Student: The target is a DUF1488 domain-containing protein from unclassified Variovorax.

Target sequence: MTSDAIYCFDRASVLFSIYPDGLTGRRVIAEISEDALRDLFGATGGGDSLVQACREHFGVIEQTALHHHRRDPTRPVALVTDDFSVSAVVSEA

Starting minibinder: NILSKEAKILIKELKEILKDIKKLVEENPGDELLEILYENGQKLLKLVEKKLKKGEVTDKDIDNIKAYINQAIEIKNMYDALKQ

In silico complex, binder last:
Amino acid sequence: MTSDAIYCFDRASVLFSIYPDGLTGRRVIAEISEDALRDLFGATGGGDSLVQACREHFGVIEQTALHHHRRDPTRPVALVTDDFSVSAVVSEA
Amino acid sequence: NILSKEAKILIKELKEILKDIKKLVEENPGDELLEILYENGQKLLKLVEKKLKKGEVTDKDIDNIKAYINQAIEIKNMYDALKQ
Repeated sequence: MTSDAIYCFDRASVLFSIYPDGLTGRRVIAEISEDALRDLFGATGGGDSLVQACREHFGVIEQTALHHHRRDPTRPVALVTDDFSVSAVVSEA
Repeated sequence: NILSKEAKILIKELKEILKDIKKLVEENPGDELLEILYENGQKLLKLVEKKLKKGEVTDKDIDNIKAYINQAIEIKNMYDALKQ
């Protein structure tokens, strides 16, 4: 499921799927900025590196996206660096 | 000028994979992931073709095309595996 991440060059973001109701339920498309992937998750290059960083750290990225979606299901999930706590990133390592 | 030659090759490859992705879109109506993938690829193709005409292709443009092709192949393989 993490292999469905897509780098969108005109949005400077990686798009990925989350499943708020479980894997048999509805799919929600979320995004994470390339800056967040570089700042927090070790991305060092272009689109392939950004997608790999999203894949490698998907646990905390997915949890953060689910939290945002559940707080406001009517708004698109667009994660940036400030959406992540240092504690959550460290615990995933 | 070397970037223009590489871009012409990659544009041809991009057009070929976009035909495959379009077929997946047609086979999976309403699949938001495939629609986004197809739209992203078409925007990238249009941008790079415009830059090629002006002689303005950059290394970043080349990297973006290569990354798109890699991602599109992975997603196509995922959908092909689901058919089995």

Tutor: All structures and binding effects here are computed from modelled interfaces, not measured.

Student: The first trial is K5A/I75F. The binder's Lys5 has no steady target contact, and its Ile75, on helix 3, touches the target's Ile6. Would ordering this give me a better binder?

Tutor: No, an equivalent one is predicted, so the start remains our template, the best design so far. Phe75 reaches target Asp4 as well as Ile6, but binder Met78 loses Asp4 and binder Asn40 loses its hydrogen bond to the target's Tyr7 backbone. Gains and losses may cancel.

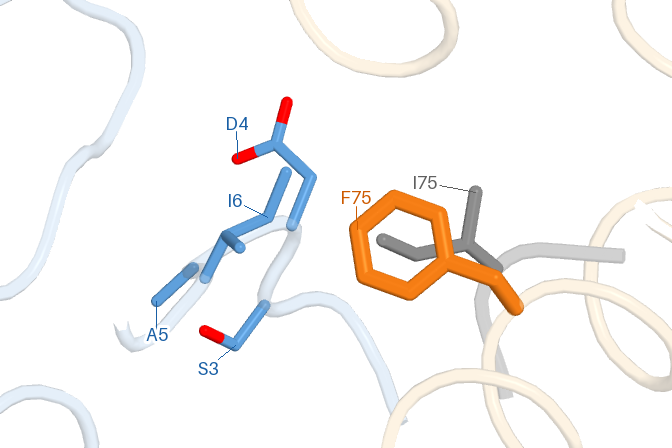
I75F beside target Asp4 and Ile6, with the old side chain gray, the new one orange and target residues blue. These views use one predicted model apiece and draw its polar contacts as dashes; some don't hold up in repeat predictions, and the text doesn't count them.

Student: Binder Gln71 touches target Ile6 and Val51 and hydrogen-bonds to the Tyr7 backbone, while binder Met78 meets Asp4. Should I prioritize Q71T/M78T?

Tutor: There's no particular reason to; predicted binding is about unchanged, and the template stays. Thr71 keeps only target Ile6, and Thr78 meets target Met1. The glutamine's hydrogen bond seems dispensable here.

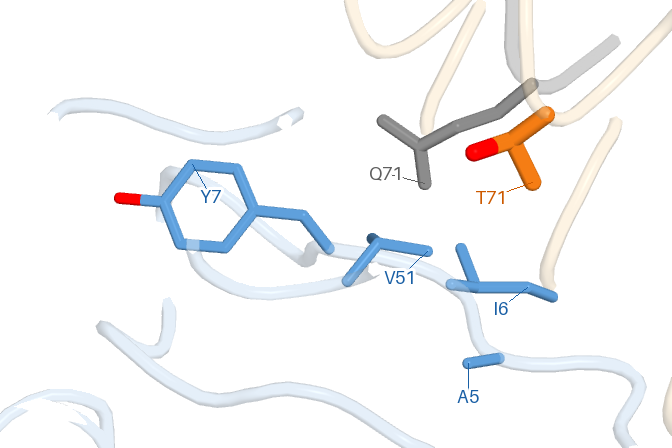
Q71T with target Ile6, Tyr7 and Val51.

Student: Binder Glu32, on helix 2, rests against target Ile29, and Ala67, on helix 3, against target Gly47. Does E32D/A67R disrupt association?

Tutor: Yes, severely, in the prediction. Asp32 only grazes target Ile29, Arg67 adds target Tyr7, and binder Asn70 loses its hydrogen bond to target Asp48. Arginine may be too bulky beside Gly47, though either swap could be responsible.

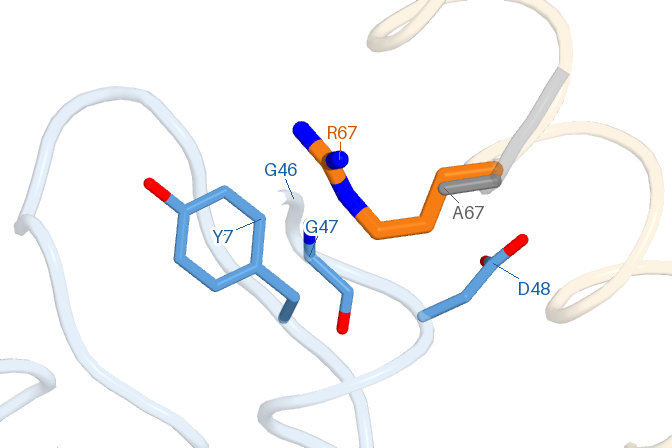
A67R with target Tyr7, Gly47 and Asp48.

Student: E32D/N40F shortens Glu32 again and replaces helix 2's Asn40, which touches target Cys8 and bonds to the Tyr7 backbone. Would that be a better binder to order?

Tutor: No, a worse one is expected. Asp32 keeps target Ile29 and forms a salt bridge with Arg27. Phe40 spreads over target Tyr7 through Asp10, while binder Lys43 loses Phe9. A ring that cannot hydrogen-bond may suit this stretch of backbone poorly, but its effect isn't isolated.

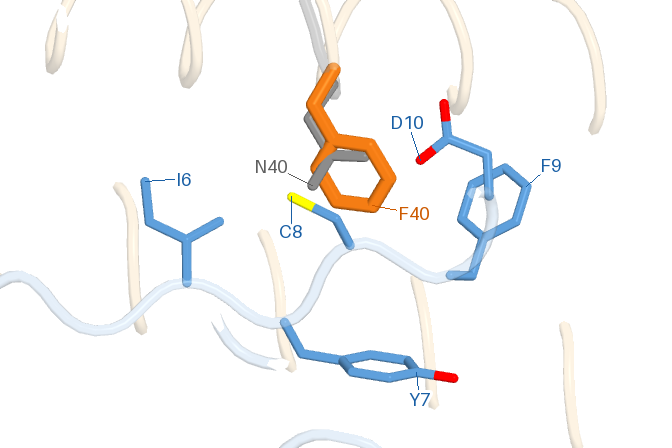
N40F with target Tyr7, Cys8, Phe9 and Asp10.

Student: Binder Leu33, on helix 2, touches target Asp4 and Ile6, and binder Ile75 also touches Ile6. Should L33M/I75F be a priority?

Tutor: Yes, predicted binding rises, and this becomes the template. Met33 keeps leucine's partners and extends to target Arg27 and Ile29, while Phe75 adds target Asp4. Since I75F brought no gain alongside K5A, methionine is the likelier contributor, perhaps because its longer, flexible chain fits across the target's strands. The swaps could also cooperate.

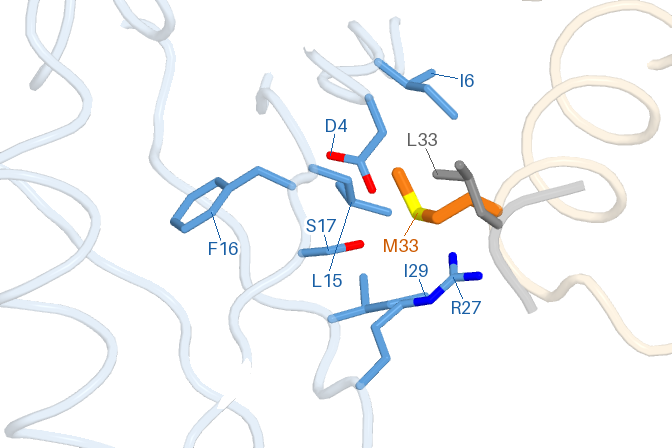
L33M with target Asp4, Ile6, Arg27 and Ile29.

Student: Binder Leu44, on helix 2, leans on target Phe9. Lys60, on helix 3, forms a salt bridge with target Glu34 but lies near the like-charged Arg38. Does L44W/K60I disrupt association?

Tutor: Yes, modelled association weakens. Trp44 still touches just Phe9, and Ile60 has no steady target contact. Losing the salt bridge may outweigh any relief from repulsion, or tryptophan may fit less comfortably than leucine.

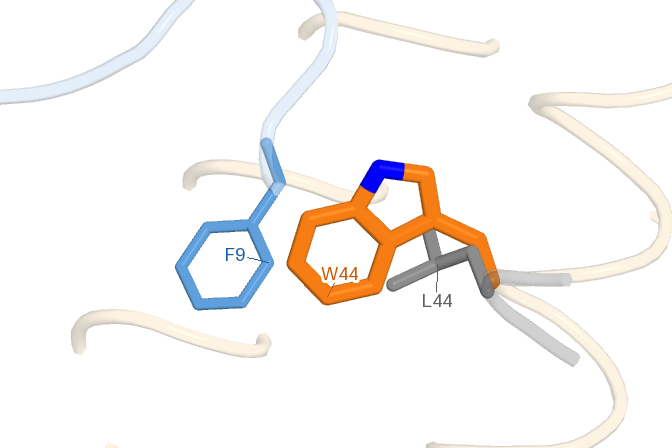
L44W with target Phe9.

Student: Binder Leu37 touches target Ile6, and binder Glu74 pairs with target Arg55. Would ordering L37P/E74Y improve on the template?

Tutor: No, it's predicted to be far worse. Pro37 still meets Ile6, but binder Met33 loses it, and Tyr74 lies against Arg55 without a salt bridge. Proline lacks the backbone NH that helical hydrogen bonding needs, so it may distort helix 2. The lost charge could contribute too.

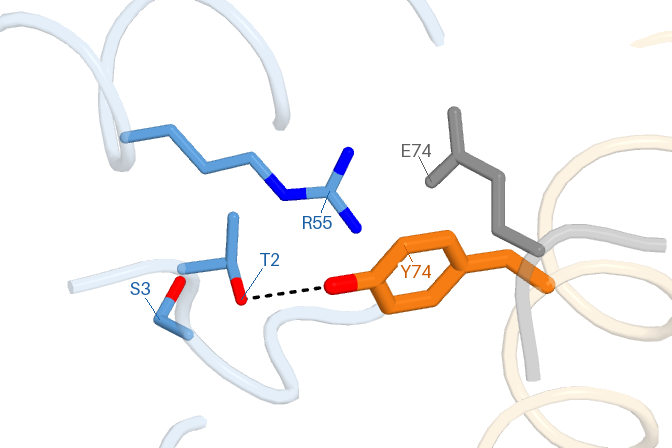
E74Y with target Thr2, Ser3 and Arg55.

Student: On the binder's helix 2, Glu32 contacts target Ile29, and Ile36 contacts target Leu15. Should I prioritize E32N/I36Q?

Tutor: No, deprioritize it; computed binding falls. Asn32 and Gln36 keep those partners, while binder Met33 trades target Arg27 for Phe16. A polar amide is plausibly a poorer neighbour for Leu15 than isoleucine, although the swaps aren't separated.

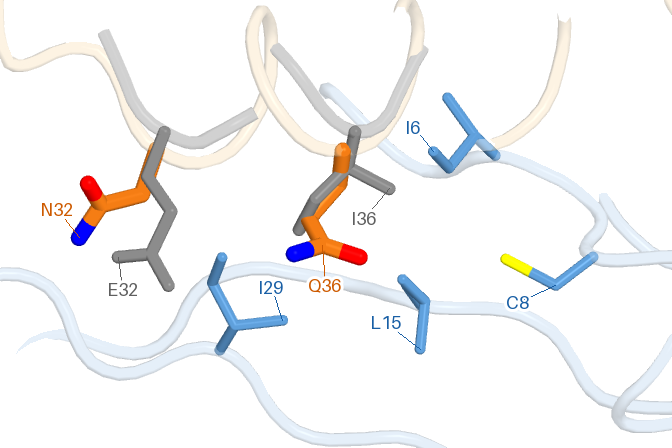
E32N/I36Q with target Leu15 and Ile29.

Student: Binder Met33 spans target Asp4, Ile6, Arg27 and Ile29, and Leu47, further along helix 2, touches target Phe9. Does M33K/L47T disrupt association?

Tutor: Yes, the predicted loss is large. Lys33 gains a salt bridge and a backbone hydrogen bond with target Asp4, yet lies against Ile6, Leu15 and Ile29. Thr47 hardly reaches Phe9. Burying a charge among hydrophobic side chains may cost more than those bonds repay, though this trial alone can't assign blame.

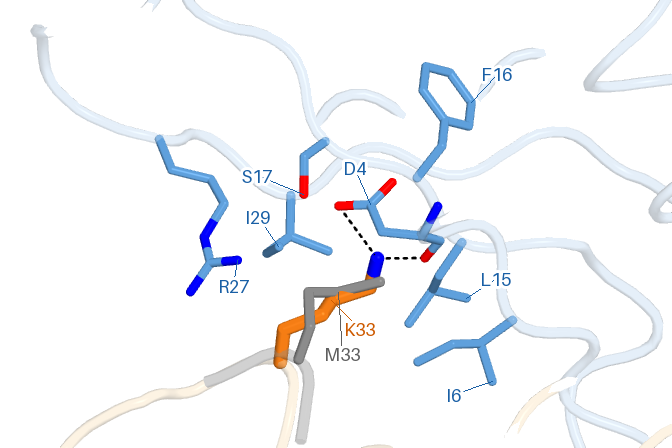
M33K with target Asp4, Ile6, Leu15 and Ile29.

Student: Binder Glu32 sits against target Ile29, and binder Ala67 against target Gly47 and Asp48. Would E32M/A67S give me a better binder?

Tutor: No, a comparable one, by prediction, so the template stays. Met32 keeps Ile29, and Ser67 hydrogen-bonds to Asp48 and its backbone. Those bonds may only repay the cost of displacing water.

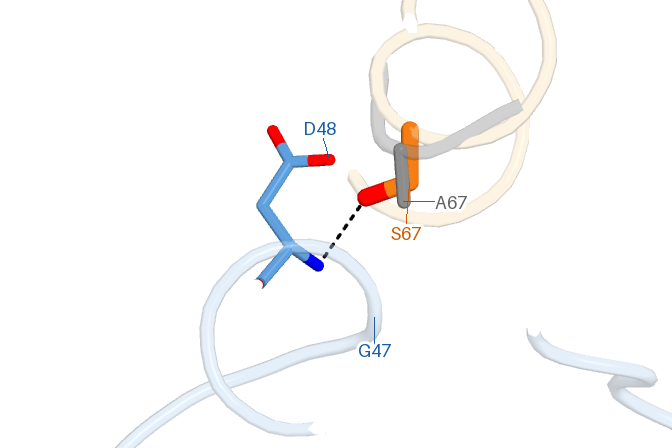
A67S with target Gly47 and Asp48.

Student: On helix 3, binder Asn64 just brushes target Tyr7 and Phe9. Binder Gln71 touches Ile6 and Tyr7 and bonds to the latter's backbone. Should N64M/Q71L go high on my list?

Tutor: No, move it down; predicted binding drops. Met64 settles against Tyr7 and Phe9, but Leu71 keeps only Ile6, and binder Asn70 loses its bond to target Asp48. Thr71 gave up the backbone bond without evident harm, so a shift around Asn70 may matter more.

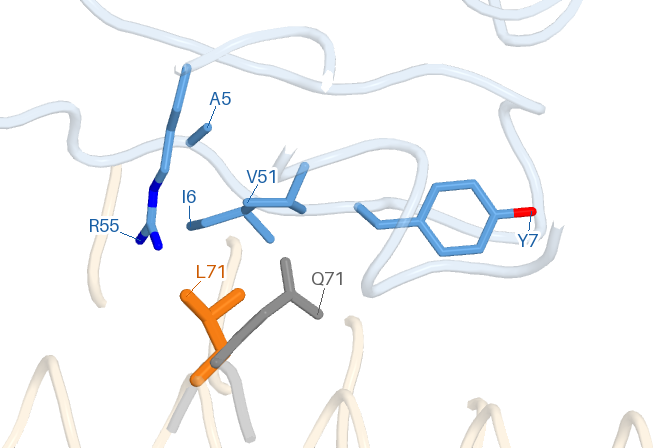
Q71L with target Ile6, Tyr7 and Val51.

Student: Binder Asn40 now touches target Cys8 and Phe9, and Gln71 still has target Ile6 and Tyr7. Does N40Q/Q71T disrupt association?

Tutor: No, association is predicted to improve, and both swaps join the template. Gln40 keeps those neighbours and hydrogen-bonds to the target's Phe9 backbone and Asp10. Thr71 merely skims target Ala5 and Val51, and binder Met33 adds Phe16. Q71T was neutral alongside M78T, so glutamine's extra reach at 40 is the likelier explanation, though unproven.

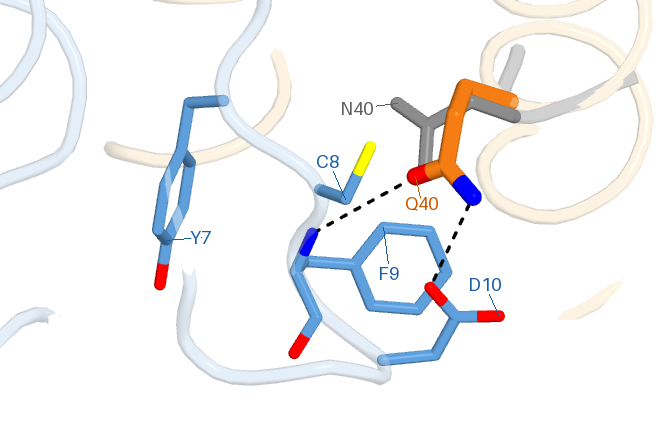
N40Q with target Cys8, Phe9 and Asp10.

Student: Neither Leu14, on the binder's helix 1, nor Tyr68, on helix 3, steadily contacts the target. Would ordering L14M/Y68F get me something better?

Tutor: No, expect an equivalent binder, and keep the template. Met14 and Phe68 make no steady contact either, and such conservative swaps probably leave the fold intact.

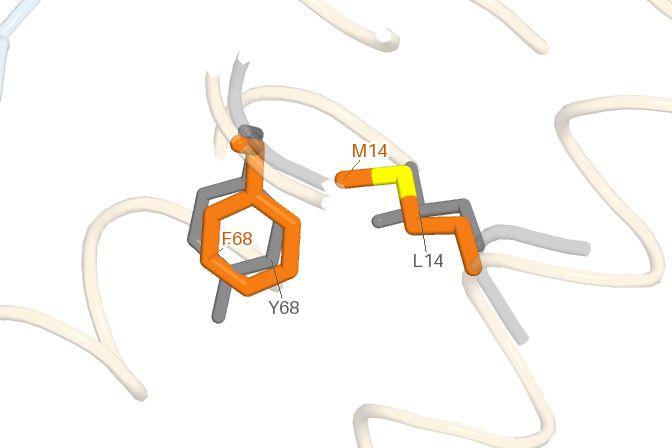
L14M/Y68F, with no target residue near enough to draw.

Student: Binder Lys43 and Leu44, on helix 2, both touch target Phe9, and the lysine forms a salt bridge with Asp10. Should I prioritize K43N/L44A?

Tutor: No, modelled binding falls. Asn43 hydrogen-bonds to Asp10 but loses the charge pairing and Phe9, which Ala44 still touches. Weaker electrostatic attraction and thinner cover for the ring could both contribute.

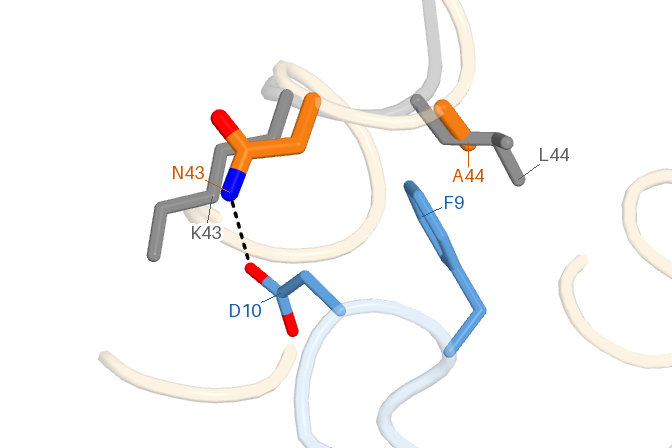
K43N/L44A with target Phe9 and Asp10.

Student: Binder Leu47 contacts target Phe9, and binder Glu74 has its salt bridge with target Arg55. Does L47T/E74A disrupt association?

Tutor: No, predicted association is essentially unaffected, and the template stays. Thr47 and Ala74 scarcely reach those partners, so both contacts seem optional. That points to Lys33 and Pro37 as the likelier causes of the earlier large losses, although the template has since changed and Tyr74 isn't cleared.

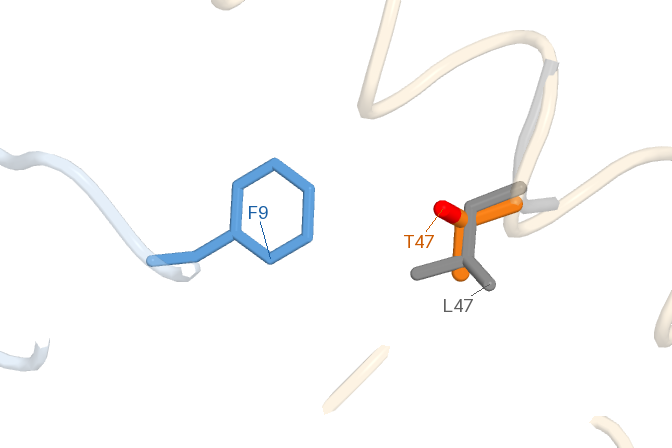
L47T with target Phe9.

Student: Binder Met33 touches target Asp4, Ile6, Phe16, Arg27 and Ile29, and binder Ala67 touches Gly47 and Asp48. Would M33Q/A67V be a better binder to order?

Tutor: No, a worse one is predicted. Gln33 hydrogen-bonds to the target backbone at Asp4 and Leu15 but loses Phe16 and Arg27. Val67 adds target Tyr7, while binder Asn70 sits less snugly against Asp48. Polarity at 33, bulk at 67 or both may be responsible.

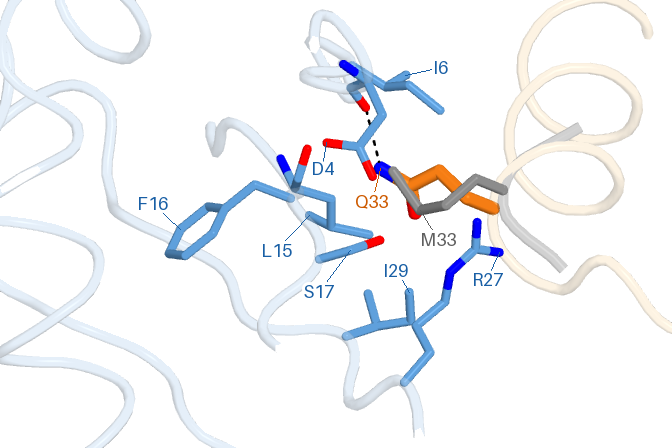
M33Q with target Asp4, Ile6, Leu15 and Ile29.

Student: Which design comes out best overall?

Tutor: The one carrying L33M/N40Q/Q71T/I75F. It is predicted to bind far better than the start, with a confidently modelled interface.

Final sequence: NILSKEAKILIKELKEILKDIKKLVEENPGDEMLEILYEQGQKLLKLVEKKLKKGEVTDKDIDNIKAYINTAIEFKNMYDALKQ

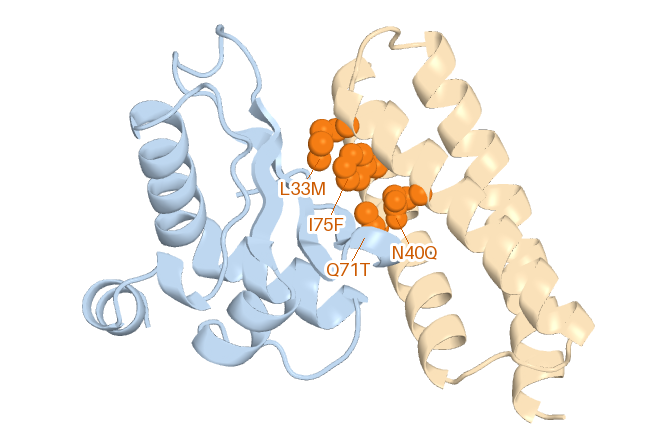
The final complex, with the target pale blue, the binder pale orange and side chains that differ from the start as orange spheres.

Student: So what does this target want from a binder?

Tutor: The predictions favor a hydrophobic face on helix 2, with binder Met33, Ile36 and Leu37 covering target Ile6, Leu15 and Ile29. Further along, they favor a long hydrogen-bonding Gln40, a positive Lys43 and an aliphatic Leu44 around target Phe9 and Asp10. On helix 3, they favor a small residue at 67 against target Gly47, with binder Asn70 bonded to Asp48. Binder Thr71 and Phe75 are accommodated, and positions 47 and 74 tolerate smaller side chains.

Because the swaps come in pairs, these preferences are inferences. The predictions argue against charge or polarity at 33, polarity at 36, proline within helix 2, aromatic rings at 40 or 44, trimming 43 and 44 together, and bulk at 67, even when such swaps add contacts.